Our starting design is a 118-residue nanobody against riboflavin kinase from Kitasatospora, and it sits with its three binding loops, the CDRs, spread over a target helix and the strands and loops beside it.

The target, possibly one domain of the enzyme, reads: MAPDPGSDVPPPAIYSGWLTRPATGAVHRATISIGTNPTFEDGPQVHTEVYCHDTSDDLYGEHVALWFVARIRDTVRFASVDELLLAVEADVRRSEALLDSARGRRVLAAAAR

The nanobody starts as: QVQLQESGGGLVQAGGSLRLSCAASGSLRYVNEAGWYRQAPGKEREFVAAIRRGGGINYADSVKGRFTISRDNAKNTVYLQMNSLKPEDTAVYYCAVSYVLRSSERYWGQGTQVTVSS

Computed backbone of the complex, before any changes:
Amino acid sequence: MAPDPGSDVPPPAIYSGWLTRPATGAVHRATISIGTNPTFEDGPQVHTEVYCHDTSDDLYGEHVALWFVARIRDTVRFASVDELLLAVEADVRRSEALLDSARGRRVLAAAAR
Amino acid sequence: QVQLQESGGGLVQAGGSLRLSCAASGSLRYVNEAGWYRQAPGKEREFVAAIRRGGGINYADSVKGRFTISRDNAKNTVYLQMNSLKPEDTAVYYCAVSYVLRSSERYWGQGTQVTVSS
Repeated sequence: MAPDPGSDVPPPAIYSGWLTRPATGAVHRATISIGTNPTFEDGPQVHTEVYCHDTSDDLYGEHVALWFVARIRDTVRFASVDELLLAVEADVRRSEALLDSARGRRVLAAAAR
Repeated sequence: QVQLQESGGGLVQAGGSLRLSCAASGSLRYVNEAGWYRQAPGKEREFVAAIRRGGGINYADSVKGRFTISRDNAKNTVYLQMNSLKPEDTAVYYCAVSYVLRSSERYWGQGTQVTVSS
């Protein structure tokens, strides 16, 4: 998935945001991870991952736009899958709250223009 | 520590079938991608099949039409149905998963041996 061509990708972290699909006009609530994958030869590459809260649609390969609302936390390594899953659940809850906030609604209105 | 347990391997004659299972110790709710890889002696580990969270499925060309990947979220289990097995399918088969928001990290099972006799 690629972000809106006219915007900068924010610094690495976990974010709340909206995902829009130009092909269908659909809008989804999202939690977004911005990270890096270091390599020996090319240096760090920024990687963006999106979890859509309420859809099971396969968005692989589809052109989408991301609209960032707020930073939730730094990315961290987890000692176990159980810790990872607890963190994901907490991130999704926090993202939902941010999306329902005045800031979240303002960002959504901007994305809809 | 991730706990993925493969089962269903064994010895089978060419043309036969096996179903591999991969039971995850935790919920599949946040799995980004689950898949199967295999490694024959003296070869590199190679991709076999994967199923993404949204239902998208990919197969290696060498297994298309013969293998079917599926998952059962209620049982936290991923399956590989292997039909029309060939001696070339002989390998250790590994289950692998990645999780949402952390998909660059892949978690592996211990592997199960599949041996196809001619």

Every structure and outcome here comes from computation, with nothing measured in a lab. Numbering runs sequentially along each chain and follows no antibody scheme.

In CDR1, Tyr30 lies against target Tyr51 and the helix residues Leu85, Val88 and Glu89. In CDR2, Arg52 forms a salt bridge with target Asp58, while Arg53 leans on target Tyr51. CDR3 sets Tyr99 against the helix, with Val100, Leu101 and Ser103 on the strands. This design is the current lead, and each mutant is built on whichever design holds that place.

We begin with Arg52Lys, Gly54Phe and Tyr99Phe, and the modelled interface deteriorates. Arginine at 52 reached target Asp58 and Tyr60, but lysine finds no lasting partner. Phe54 settles on the target loop from Ser56 to Asp58, which glycine only grazed, and Phe99 keeps the tyrosine's helix contacts. The lost salt bridge is a plausible cause, though nothing isolates it.

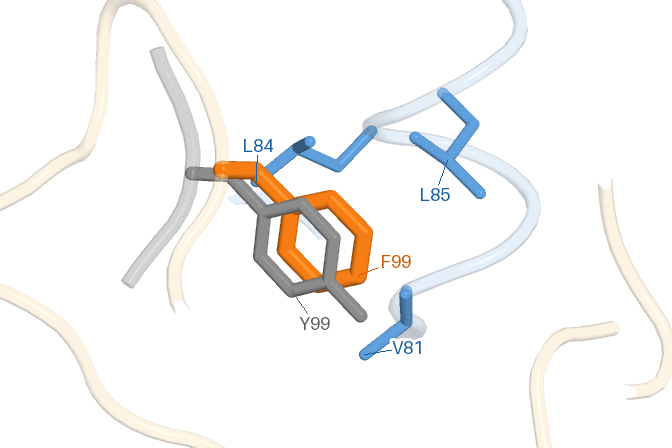
Tyr99Phe beside target Val81, Leu84 and Leu85, with the old side chain gray, the new one orange and the target's residues blue. Here and below, any dashes link polar atoms that lie close in one sampled model; the text counts only contacts that most of the models share.

Next come Tyr30Trp, Ile57Thr and Arg102His, a combination that is expected to help. Trp30 keeps the tyrosine's contacts, including a hydrogen bond to target Glu89, and extends to Val92, so its larger ring may cover the nonpolar helix face more fully. His102 trades a hydrogen bond with the target's Val76 backbone for one with Arg73, and touches Phe78 as well as Leu84. Position 57 has no stable contact either way. All three mutations go forward into the current lead.

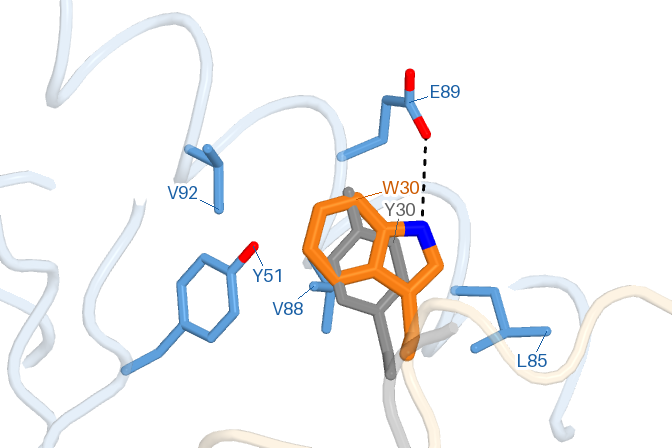
Tyr30Trp with target Tyr51, Leu85, Val88, Glu89 and Val92.

With Gly54Leu and Ser103Asn, the modelled interface is essentially unchanged. Leu54 rests on target Ser56 and Asp58, and Asn103 keeps serine's hydrogen bonding to target Glu49 while also pressing against it. Meanwhile, binder Val2 lets go of target Val81 and Asp82. Gains and losses may cancel, and neither mutation is kept.

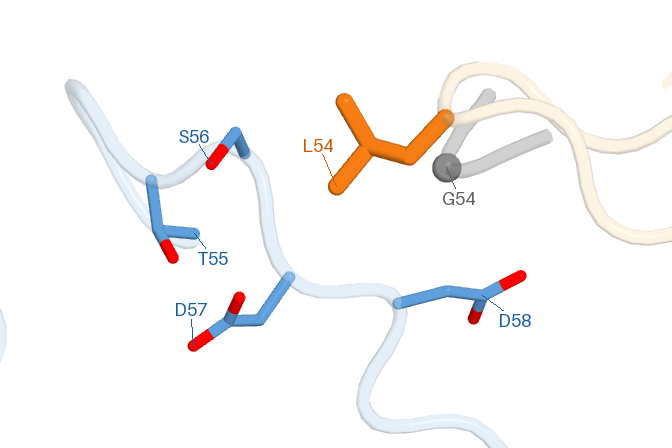
Gly54Leu next to the target loop from Thr55 to Asp58.

Combining Arg53Met, His102Ser and Ser103Arg is expected to hurt. Met53 still touches target Tyr51 but cannot reproduce arginine's hydrogen bonds. The small Ser102 retains target Leu84 and loses Arg73 and Phe78. Arg103 finds hydrogen bonds to target Thr36 and Asn37 but gives up the side-chain bond to Glu49. The new bonds apparently do not repay those losses.

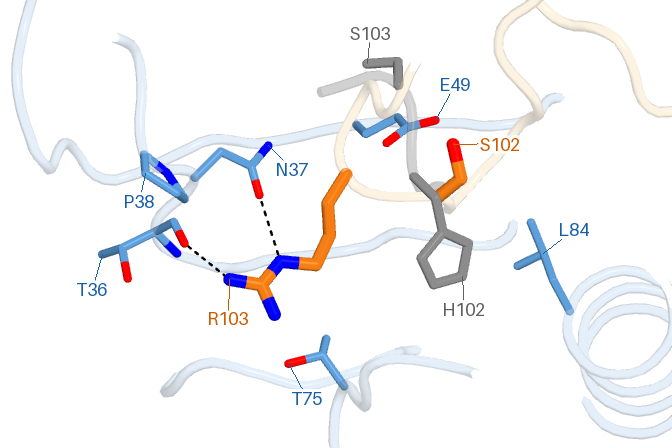
Ser103Arg and His102Ser near target Thr36, Asn37, Glu49 and Leu84, with the old binder laid onto the new pose.

Now take Gly56Asn with Val100Tyr: the modelled interface deteriorates sharply. Asn56 gains a hydrogen bond to target Asp58, and Tyr100 meets target Tyr51 just as valine did. Around them, however, binder Leu101 comes off target Tyr51 and binder Arg52 comes off target Tyr60. Perhaps the bulky ring crowds a spot that suits a compact side chain.

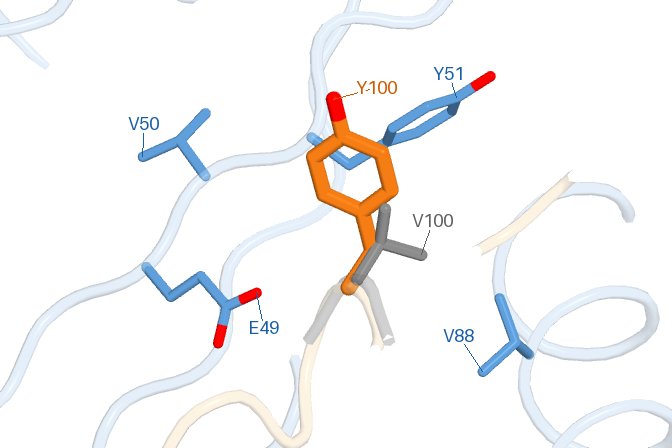
Val100Tyr among target Glu49, Val50, Tyr51 and Val88.

The mutant carrying Gly54Arg and Tyr99Trp is expected to make little difference. Arg54 lies along the target loop and hydrogen-bonds to the backbone of Cys52 and Thr55. Trp99 covers the same target residues as tyrosine, Val81, Leu84 and Leu85, while binder Tyr107 loses its contact with Leu84. Filling out position 54 again comes with no net gain, and the current lead stands.

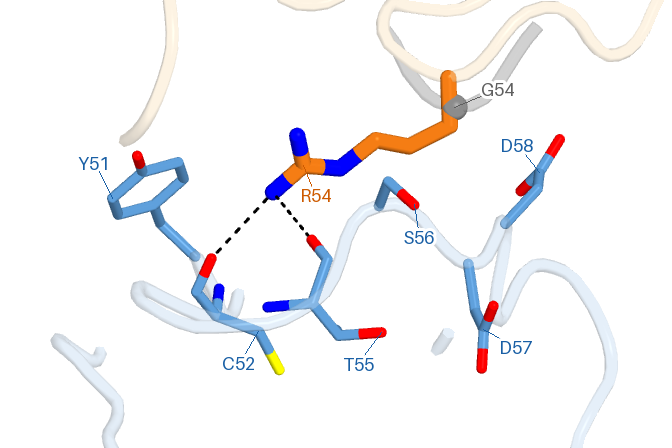
Gly54Arg with target Cys52, Thr55, Ser56, Asp57 and Asp58.

When Gly56Ser is paired with Tyr107Leu, the modelled interface improves. Where glycine only brushed target Asp58, the binder's new serine hydrogen-bonds to it through both backbone and side chain; a small hydroxyl is a natural partner for a carboxylate. Leu107 stays on target Val81 and releases Leu84, which binder Glu105 now touches. Either mutation could be responsible, and both join the current lead.

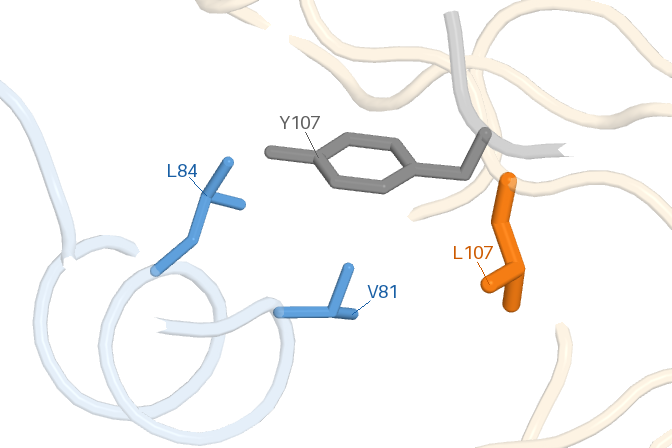
Tyr107Leu alongside target Val81 and Leu84.

On that background, Arg52Lys, Tyr99Leu and Leu101Ile are expected to hurt badly. Lys52 keeps the salt bridge to target Asp58 this time, but loses Tyr60. Leu99 falls short of target Val81. Ile101 holds target Thr31 and Tyr51 while dropping Ile32, Ser33 and Val50, and the nanobody shifts. Isoleucine branches closer to the backbone than leucine, which may fit these strands poorly, and position 99 may need the reach of a ring.

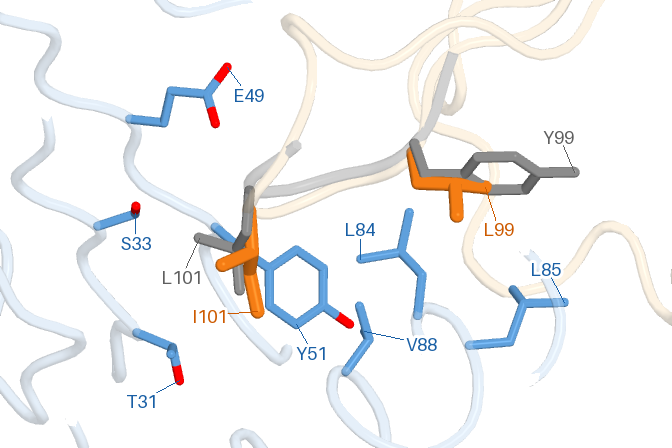
Leu101Ile and Tyr99Leu with target Thr31, Ser33, Tyr51, Leu84 and Leu85.

Arg29Lys, Ser56Met and Leu101Arg together make the modelled interface deteriorate severely. Position 29 only skims target Glu89 with either side chain. Met56 abandons the hydrogen bonds to target Asp58 and rests on Tyr60. Arg101 loses most of leucine's strand contacts and brings its positive charge close to target Arg73. The pose moves, and the CDR3 backbone at 102 and 103 loses its bonds to target Glu49. Repulsion and lost nonpolar packing probably both contribute.

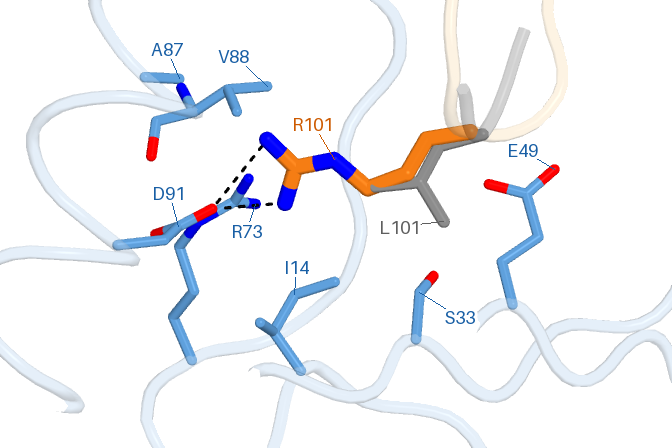
Leu101Arg near target Ile14, Ser33, Glu49 and Arg73, with the old binder superimposed on the new pose.

We turn to Tyr99Phe, Leu101Met and Glu105Ile, which are expected to help. Phe99 keeps target Val81, Leu84 and Leu85, and Ile105 offers Leu84 a nonpolar neighbour in place of a charged one. Met101 gives up target Ile32 and Val50, but keeps Thr31, Ser33 and Tyr51, adds a backbone hydrogen bond to Ser33 and reaches Val88. Its flexible chain thus spans strands and helix. Tyr99Phe also appeared in a mutant that fared worse, so the credit belongs to the set, which becomes the current lead.

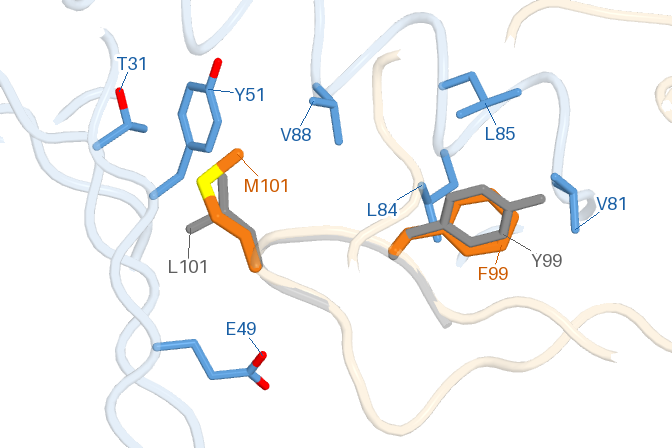
Leu101Met and Tyr99Phe with target Thr31, Tyr51, Val81, Leu84, Leu85 and Val88.

With Trp30Leu, Arg53Tyr and Gly54Met, the modelled interface deteriorates greatly. Leu30 loses target Glu89 and Val92, and Tyr53 leaves target Tyr51 for Cys52 and Leu59, without arginine's hydrogen bonds. Met54 touches a new patch that includes target Leu19 and Val64. The nanobody now sits in a different pose, so these fresh contacts cannot be read as additions to the old interface.

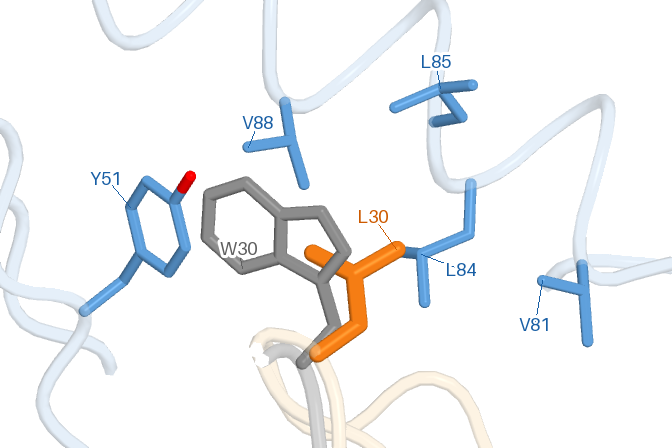
Trp30Leu with target Tyr51, Leu84, Leu85 and Val88, the old binder overlaid on the new pose.

The mutant with Trp30Phe, Arg53Ser and Phe99Leu is expected to hurt a great deal. Phe30 remains aromatic, but it misses target Val92 and has no ring NH to donate to Glu89. Ser53 hardly reaches the target, and leucine at 99 once more loses target Val81. The salt bridge between binder Arg29 and target Glu89 goes too. All three side chains shrink, which likely leaves the surface less well filled.

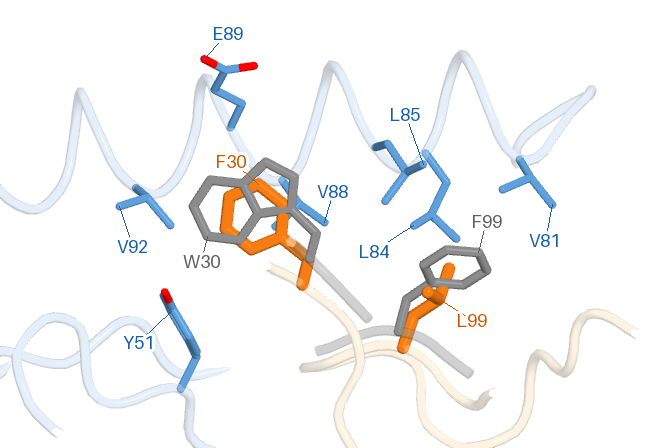
Trp30Phe and Phe99Leu against target Tyr51, Val81, Leu85, Glu89 and Val92.

For Arg53His, Val100Leu and His102Leu, we see a large deterioration in the modelled interface. His53 stays on target Tyr51 but lacks arginine's hydrogen bonds, and Leu100 keeps the same partner as valine. Leu102 leaves target Phe78 and Leu84 for Ser33, Ile34, Gly35 and Glu49 as the nanobody shifts. CDR3 seems to reseat itself less favorably, though we cannot say which mutation drives it.

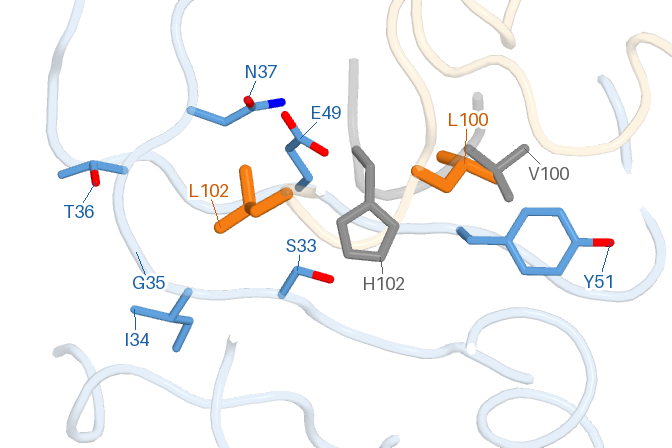
His102Leu and Val100Leu near target Ser33, Ile34, Gly35, Glu49 and Tyr51.

Pairing Arg53Glu with Ser103Gln is expected to hurt. Arginine lay on target Tyr51 and donated hydrogen bonds to target Ser56 and the Cys52 backbone. Glutamate, shorter and unable to donate when charged, makes only glancing contact there. Gln103 keeps its backbone bond to target Glu49 but loses the side-chain one. Lost hydrogen bonding at either position could explain the result.

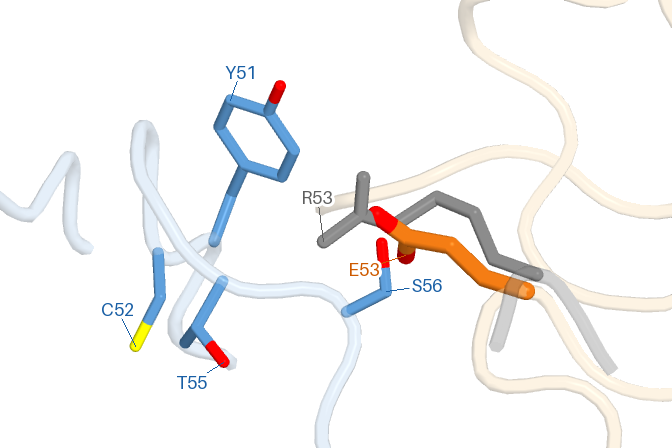
Arg53Glu beside target Tyr51, Cys52, Thr55 and Ser56.

Put in Trp30Met, Ile105Arg and Leu107Met, and the modelled interface deteriorates steeply. Met30 loses target Leu85 and Val92, along with the hydrogen bond to Glu89. Arg105 still touches target Leu84 and adds a bond to the Phe78 backbone, while Met107 stays on target Val81. The contacts point toward the missing tryptophan, although a charge beside the nonpolar helix face may also cost something.

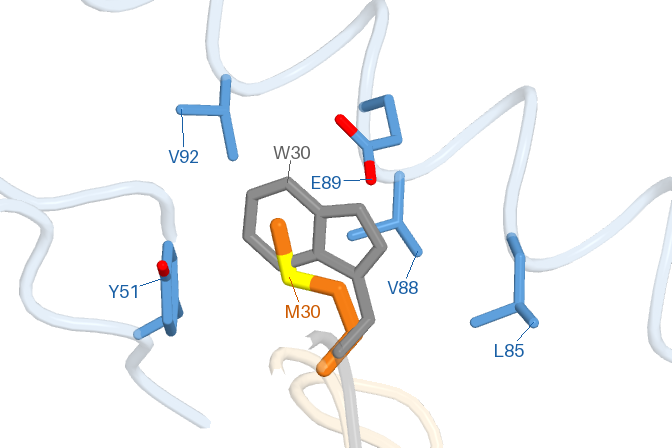
Trp30Met facing target Tyr51, Leu85, Val88, Glu89 and Val92.

Trp30Glu, Arg53Asn and Leu107Met are expected to hurt heavily. Of tryptophan's packing partners, Glu30 keeps only target Leu85, and it places a negative charge near Glu89, whose salt bridge with binder Arg29 disappears. Asn53 scarcely meets the target, and Met107 again holds target Val81. Lost packing, compounded by repulsion, is a reasonable reading.

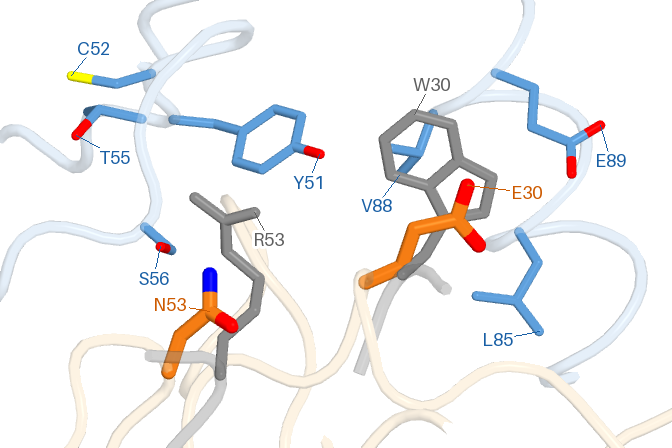
Trp30Glu and Arg53Asn with target Tyr51, Cys52, Ser56, Leu85 and Glu89.

The best design overall therefore carries Tyr30Trp, Gly56Ser, Ile57Thr, Tyr99Phe, Leu101Met, Arg102His, Glu105Ile and Tyr107Leu. Its modelled interface is far better than the starting one and is predicted with confidence.

Its sequence is: QVQLQESGGGLVQAGGSLRLSCAASGSLRWVNEAGWYRQAPGKEREFVAAIRRGGSTNYADSVKGRFTISRDNAKNTVYLQMNSLKPEDTAVYYCAVSFVMHSSIRLWGQGTQVTVSS

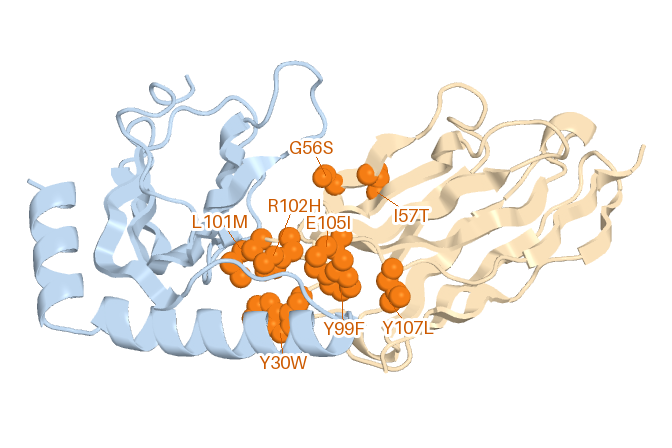
The whole final complex, with the target pale blue, the binder pale orange and the side chains that differ from the start as orange spheres.

So what does this target want? Because the mutations came in groups, each preference is an inference. The predictions favor broad nonpolar coverage of target Tyr51 and the helix from Val81 to Val92, edged with hydrogen bonds. On the binder, that means tryptophan at 30, to span this surface and bond to target Glu89, and arginine at 53, to lie on target Tyr51 and bond to the nearby backbone. Every mutant that gives up either one fares worse.

In CDR3, the predictions favor an aromatic ring at 99, compact valine at 100, flexible nonpolar methionine at 101, histidine at 102 against target Phe78 and Leu84, and a small hydrogen-bonding side chain at 103 for target Glu49. Aliphatic residues at 105 and 107 suit the helix, and serine sits acceptably at binder position 56, while enlarging 54 shows no benefit. They argue against shrinking 30 or 53, putting leucine at 99, adding bulk at 100, and bringing like charges together, whether an acid at 30 near target Glu89 or an arginine at 101 near target Arg73.